User: A tyrosine sits beside a loop in this site on the FilR1 middle domain-containing protein from Halobacteria. How does a minibinder meet it?

Target sequence: MDTSDADRAISILRRTSLLAACRDGARSRAHLAERTDLSRTTVYRATVALEEQGLLAKGHEGYRTTNRGAALVAASEAYERAVRTIDRLDPLLELVDHPALVEHAHLFADAEVVVADASNPYRVVDYVIERFEATTTSRGAIASTTAVEALQRATPSLSATDRIERIFAASALEAHETIGGDEFRAIGESDGLSLLVADDEAIPFSFAIDDEDVTIVGHDPATGLPTVHVESDHPAARAWLEDRYETCRNEAEPIRL

Starting binder: NKFIKQFKELTKYFLKRIKYLVKIYLKKGGKKSLKIFFYYFKKHVKIFFYYFKKLIKEYLEEQ

Predicted starting complex, target first:
């Protein structure tokens, strides 16, 4: 973006509240100053500039936002939502160093974020299990080395009508593949549950697609423990993770015990 | 005080994890299950001391 385009974009962002205030009806400068809590001088300068840009039009009843202005307000509001979304996801972005997350973090609008702390480092694990127990349909890719332990805790809640699929990173299964044991085999025989394995490279971060929402889980690199849980019901986030899951699943194999 | 409360909470959740490991891996009592128990036990001990160190660091920084 060159300097001229940047100046216009900044001008629009600064004046989004003025443009939004005239979107539904004409307003005088006095009404705009009152509604936006801006000085009369600031409103005067802004309305002159916005009219010159074709974003406001003056009529008999005051200023009204043009169609072009309304489209730019919509874009400005989307950018402001993206900034707030990225700020909320900062704990996740600190843990997951992957370009795909950086490119798509803004899609998790209105995300709910749960973070573990030093006095309860298991807060996220417990939250994940509670949600697993409440869901009937779930597809997830899991990179955590404590994930099998957590699944064993949650397995008694499964029913034959559940449709739950989990793809584990090969490293997450290391202890159970090397040592073996009846406990993991019993999980694989549970009705309503399908288990697969993929190479670690296919699962750069843990995520799930549930009944009504999607989740991403960040793991503390020092311990491997999940410490950040991000949840969103935004359709764009869901579509993105559904596509990632299909790619991962195409590279996965059923677990052989 | 704040540090004592945080340490009690950390210990509580650590012990809760150990209880689950015992329930899952030690009730049936096989050699393979015992090895898996100690695999996870070692992980949770490492986690406990990692976060205990963080609590001490926070306490010292507040002094």
């Amino acid at each position: 973006m060159d300097t001229s385009d940047a100046d216009r974009a900044i001008s629009i962002l600064r004046r989004t509240s003025l443009l939004a205030a005239c979107r539904d009806g004409a307003r005088s400068r006095a009404h705009l100053a009152e509604r936006t809590d801006l000085s009369r001088t600031t409103v005067y300068r802004a309305t002159v500039a916005l009219e010159e840009q074709g974003l406001l039009a003056k009529g008999h009843e005051g200023y009204r936002t043009t169609n072009r202005g309304a489209a730019l307000v919509a874009a400005s509001e989307a950018y402001e939502r993206a900034v707030r979304t990225i700020d909320r996801l900062d704990p996740l972005l600190e843990l997951v160093d992957h370009p795909a997350l950086v490119e798509h973090a803004h899609l998790f609008a209105d995300a709910e974020v749960v973070v573990a702390d030093a006095s309860n480092p298991y807060r996220v694990v417990d939250y994940v299990i509670e949600r697993f127990e409440a869901t009937t349909t779930s597809r997830g890719a899991i990179a955590s080395t404590t994930a099998v332990e957590a699944l064993q805790r949650a397995t008694p809640s499964l029913s034959a009508t559940d449709r739950i699929e989990r793809i584990f990173a090969a490293s997450a299964l290391e202890a159970h593949e090397t040592i073996g044991g009846d406990e993991f085999r019993a999980i694989g025989e549970s009705d309503g549950l399908s288990l697969l394995v993929a190479d670690d490279e296919a699962i750069p971060f843990s995520f799930a697609i549930d009944d009504e929402d999607v989740t991403i889980v960040g793991h503390d690199p020092a311990t491997g423990l999940p410490t950040v849980h991000v949840e969103s019901d935004h359709p764009a986030a869901r579509a993105w993770l559904e596509d990632r899951y299909e790619t991962c699943r195409n590279e996965a194999e059923p677990i052989r015990l | 005080n704040k540090f004592i409360k945080q340490f009690k909470e950390l210990t509580k959740y650590f012990l809760k994890r150990i209880k689950y490991l015992v329930k899952i891996y030690l009730k049936k009592g096989g050699k393979k299950s015992l090895k898996i128990f100690f695999y996870y036990f070692k992980k949770h001990v490492k986690i406990f001391f990692y976060y205990f160190k963080k609590l001490i660091k926070e306490y010292l920084e507040e002094q």

Advisor: Binder R17 and H44, on separate helices, both rest against that tyrosine, target Y122. All structures and outcomes here are computed, and only experiments could confirm them. Each trial alters the best binder so far, called the reference.

User: What do Q6M and F14Y do?

Advisor: Predicted affinity falls sharply. Binder Q6 originally lies against target S119, and F14 grazes target Y122. The variant cannot be placed reliably, so the cause is unclear.

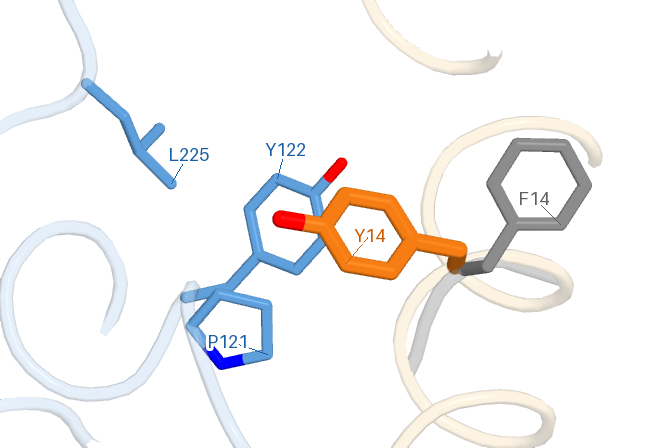
F14Y overlaid on the reference pose, with the old side chain gray, the new orange, and target P121, Y122 and L225 blue. Only one of the repeated predictions is pictured each time, with dashes for its possible hydrogen bonds; a bond that most other predictions lack is treated as absent in the text.

User: And R17K with Y25H?

Advisor: They come out far behind in the prediction, with no dependable pose. Binder R17 forms a salt bridge with target D126, and Y25 hydrogen-bonds to target Q152. Shorter replacements may not reach those partners.

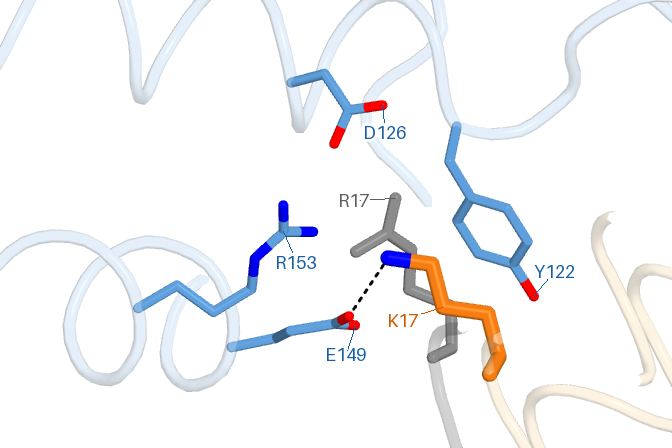
R17K with target Y122, D126, E149 and R153.

User: What about L10Q, Y13Q and K43L?

Advisor: Predicted affinity drops steeply, and the placement is uncertain. In the reference, L10 meets target S119 and P121, Y13 meets target N120, and K43 hydrogen-bonds to target T145, which leucine's side chain cannot do.

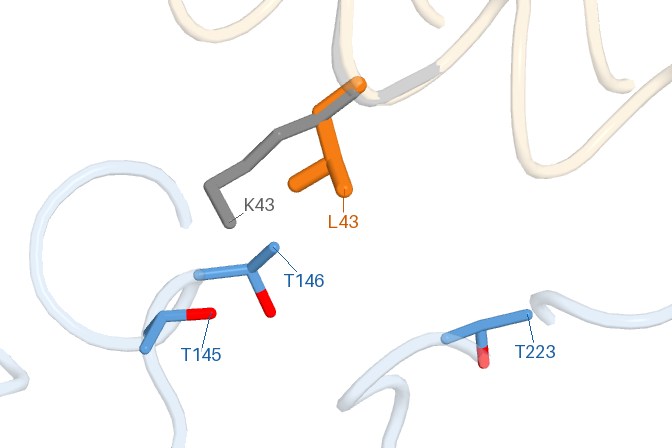
K43L on the reference pose, with target T145, T146 and T223.

User: How do I24R and Y39F fare?

Advisor: Predicted affinity rises, and this becomes the reference. Where I24 rests on target Q152, R24 hydrogen-bonds to that residue's backbone and forms a salt bridge with target E183. Binder ring 39 shifts from target A175 to I179, a suitably nonpolar partner for phenylalanine. Either substitution could be responsible.

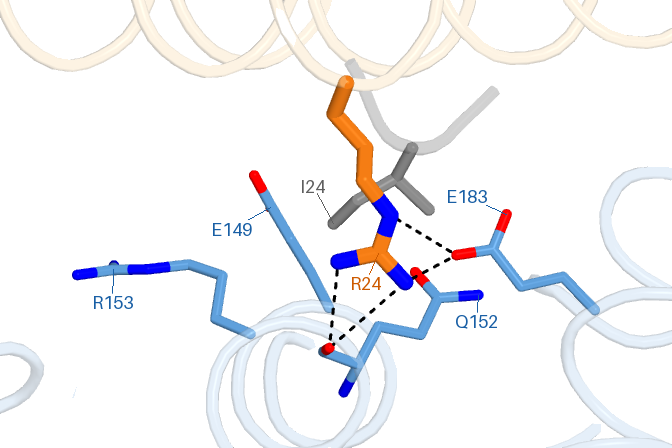
I24R with target E149, Q152, R153 and E183.

User: What follows from Q6K and E9N?

Advisor: The prediction is about level, so the reference stays. Both positions still touch target S119, and E9's lost hydrogen bond to it seems to matter little.

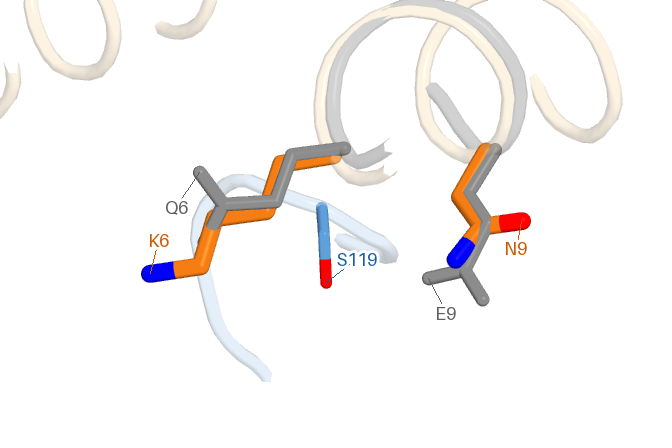
E9N and Q6K beside target S119.

User: And Y13H, R17H and K43Q?

Advisor: This trial lands far behind in the prediction, without a trustworthy pose. Histidine is short and mostly neutral, so it probably cannot keep R17's salt bridge to target D126, though the other substitutions may contribute.

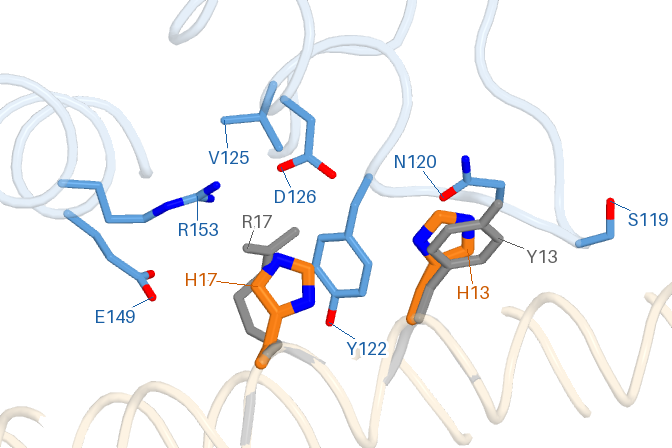
R17H and Y13H on the reference pose, with target N120, Y122 and D126.

User: What about L21N, F39W and L55M?

Advisor: Predicted affinity falls a long way. Binder L21 skims target E149, F39 meets target I179, and L55 meets target A118. Tryptophan might crowd its spot, but no reliable structure shows this.

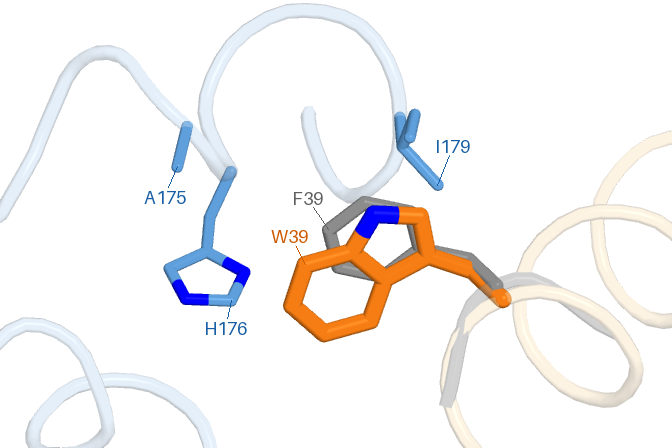
F39W on the reference pose, with target A175, H176 and I179.

User: How about I36V with Y40N?

Advisor: The pair comes out far behind in the prediction. Binder V36 only brushes target I179, while N40 loses Y40's contacts with target E149, Q152 and H176. Smaller side chains apparently leave this patch underfilled.

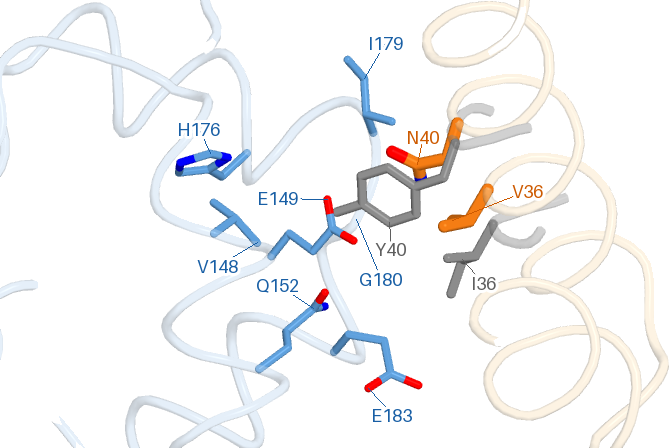
Y40N and I36V with target E149, Q152, H176 and I179.

User: What do L21E, I36R and F39M give?

Advisor: A large fall in predicted affinity, with the pose unresolved. Binder E21 could repel target E149, and R36 puts charge where isoleucine covers the nonpolar target I179.

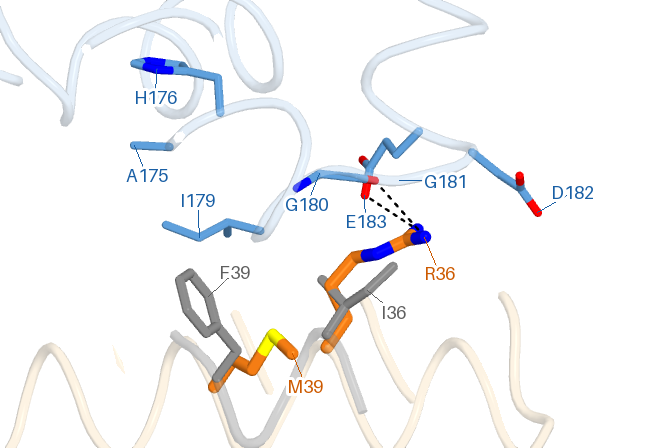
I36R and F39M with target A175, I179 and E183.

User: And Y13F, K35R and I47K?

Advisor: The prediction puts them far behind and offers no firm placement. Binder I47 nestles against target T223 and L225, where burying a lysine would plausibly be costly.

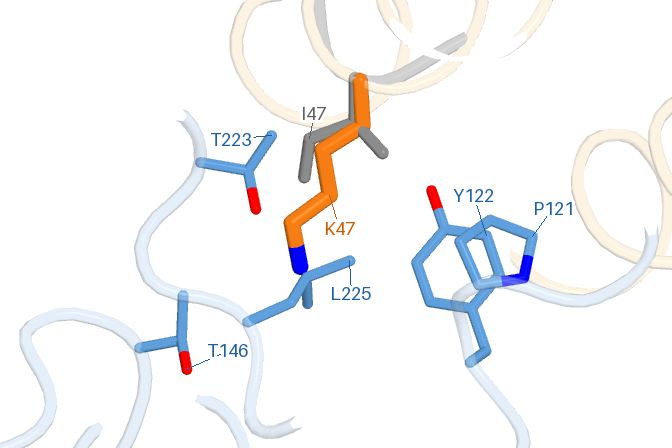
I47K on the reference pose, with target Y122, T223 and L225.

User: What happens with L10R, R24K and F39S?

Advisor: Predicted affinity falls heavily. Binder L10 and F39 cover target P121 and I179 respectively, so polar replacements may forfeit hydrophobic contact. The pose is too uncertain to tell.

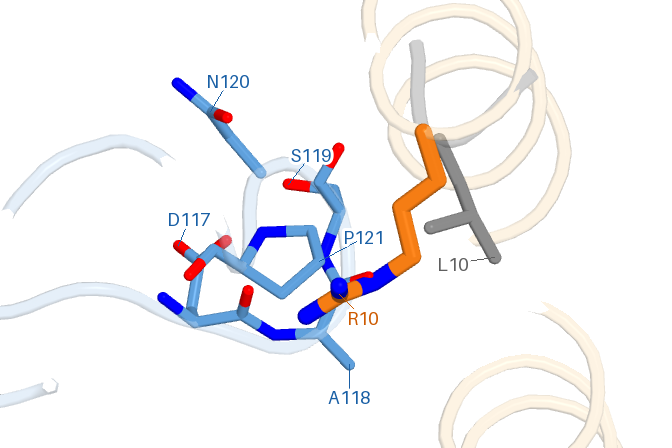
L10R on the reference pose, with target S119, N120 and P121.

User: What about Y13H, K32D and K54I?

Advisor: They come out ahead in the prediction and carry forward into the reference. Binder H13 keeps target N120 and adds target Y122, while I54 settles onto the small, nonpolar target A118, which lysine only grazes. K32D trades a salt bridge with target D182 for neighbouring like charges, so the gain presumably arises elsewhere. Y13H also appears in an earlier losing trial, so its own effect is unclear.

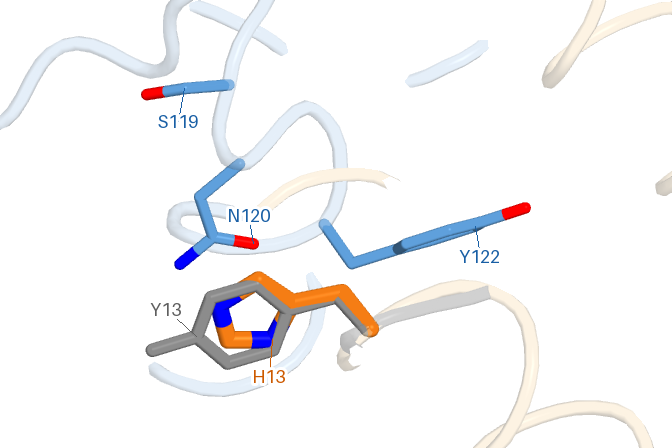
Y13H with target S119, N120 and Y122.

User: How do R17K and Y20F do?

Advisor: Predicted affinity falls. Binder K17 gains a salt bridge with target E149 but gives up target Y122, while F20 stays against target R153. Arginine's flat end may suit the tyrosine ring better, consistent with every trial replacing R17.

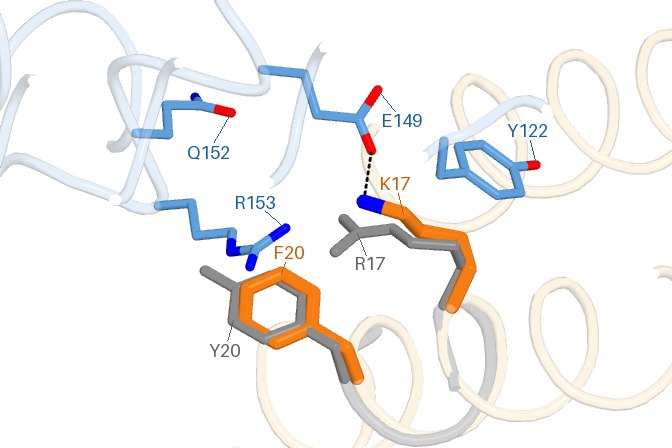
R17K and Y20F with target Y122, E149 and R153.

User: And H13Y with R24F?

Advisor: That variant comes out behind in the prediction. Binder Y13 loses touch with target Y122, and F24 lies against target Q152 and R153 instead of pairing with target E183. Either loss could matter.

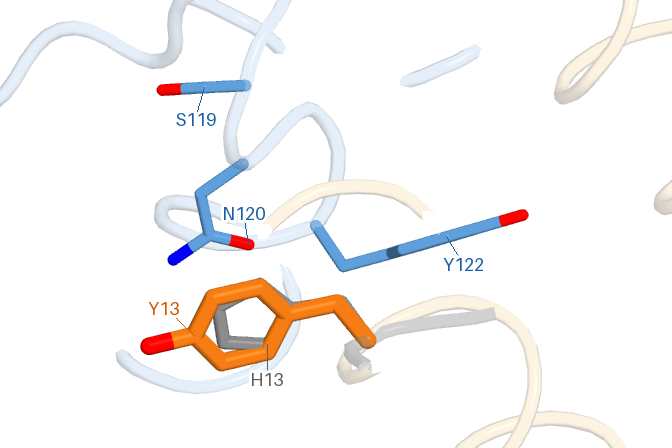
H13Y with target S119, N120 and Y122.

User: What about E9Q, Y40F and Y50D?

Advisor: Predicted affinity falls sharply. Binder Q9 hardly reaches target S119, and F40 lacks the hydroxyl that bonds to target Q152. Y50D removes a ring from target A222 and T223 and brings a negative charge near target D220, probably causing repulsion.

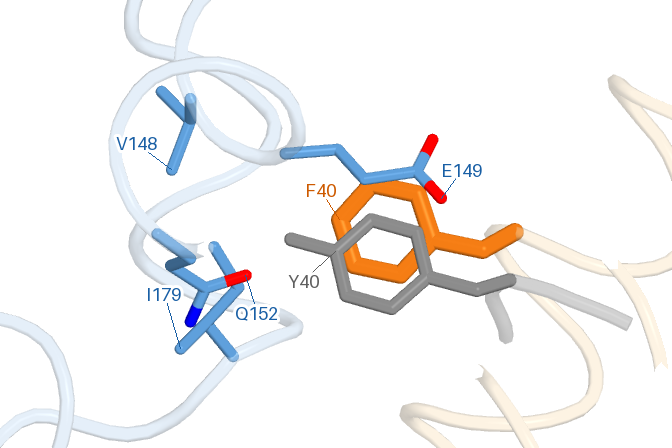
Y40F with target E149, Q152 and I179.

User: And Y20E with I36L?

Advisor: Predicted affinity is essentially unchanged, and the reference stands. Binder E20 swaps ring contact for a salt bridge with target R153, and L36 keeps target I179 and E183. Binder R24 loses its own salt bridge, perhaps offsetting any gain.

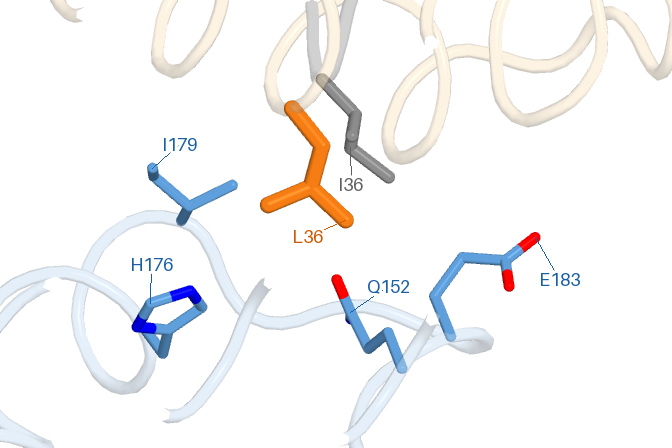
I36L with target Q152, H176, I179 and E183.

User: Which design is best overall?

Advisor: The one carrying Y13H, I24R, K32D, Y39F and K54I. It comes out ahead of the start in the prediction, with a confidently modelled interface.

Its sequence: NKFIKQFKELTKHFLKRIKYLVKRYLKKGGKDSLKIFFFYFKKHVKIFFYYFKILIKEYLEEQ

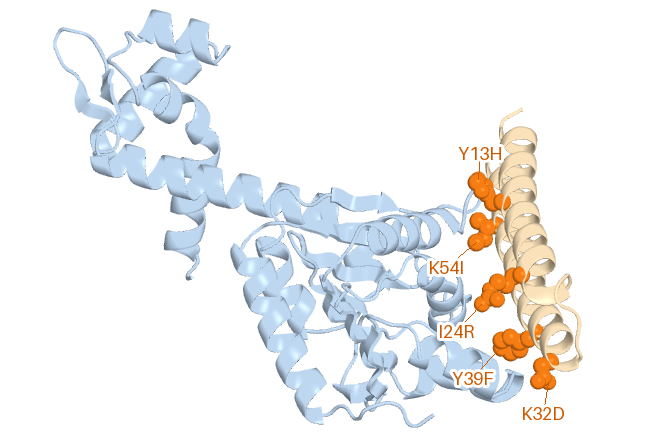
The whole complex, with the target pale blue, the binder pale orange and side chains differing from the start as orange spheres.

User: What does this target want from a binder?

Advisor: Substitutions come in groups, so each position's role is inferred. The predictions favor surrounding target Y122 with binder H13, R17 and H44, though H44 is never varied. They favor nonpolar side chains at binder 10 against target P121, 47 against target L225, and 54 and 55 against target A118. Over target I179, they favor isoleucine or leucine at binder 36 and phenylalanine at 39.

They also favor binder R24 near target E183, and binder tyrosines at 40, bonding to target Q152, and 50, covering target A222 and T223. The unvaried binder Y51 bonds to target D220. Binder positions 6, 9, 20 and 32 appear more tolerant. The predictions argue against shortening binder R17, shrinking Y40, or putting charge at binder 10, 36, 47 or 50.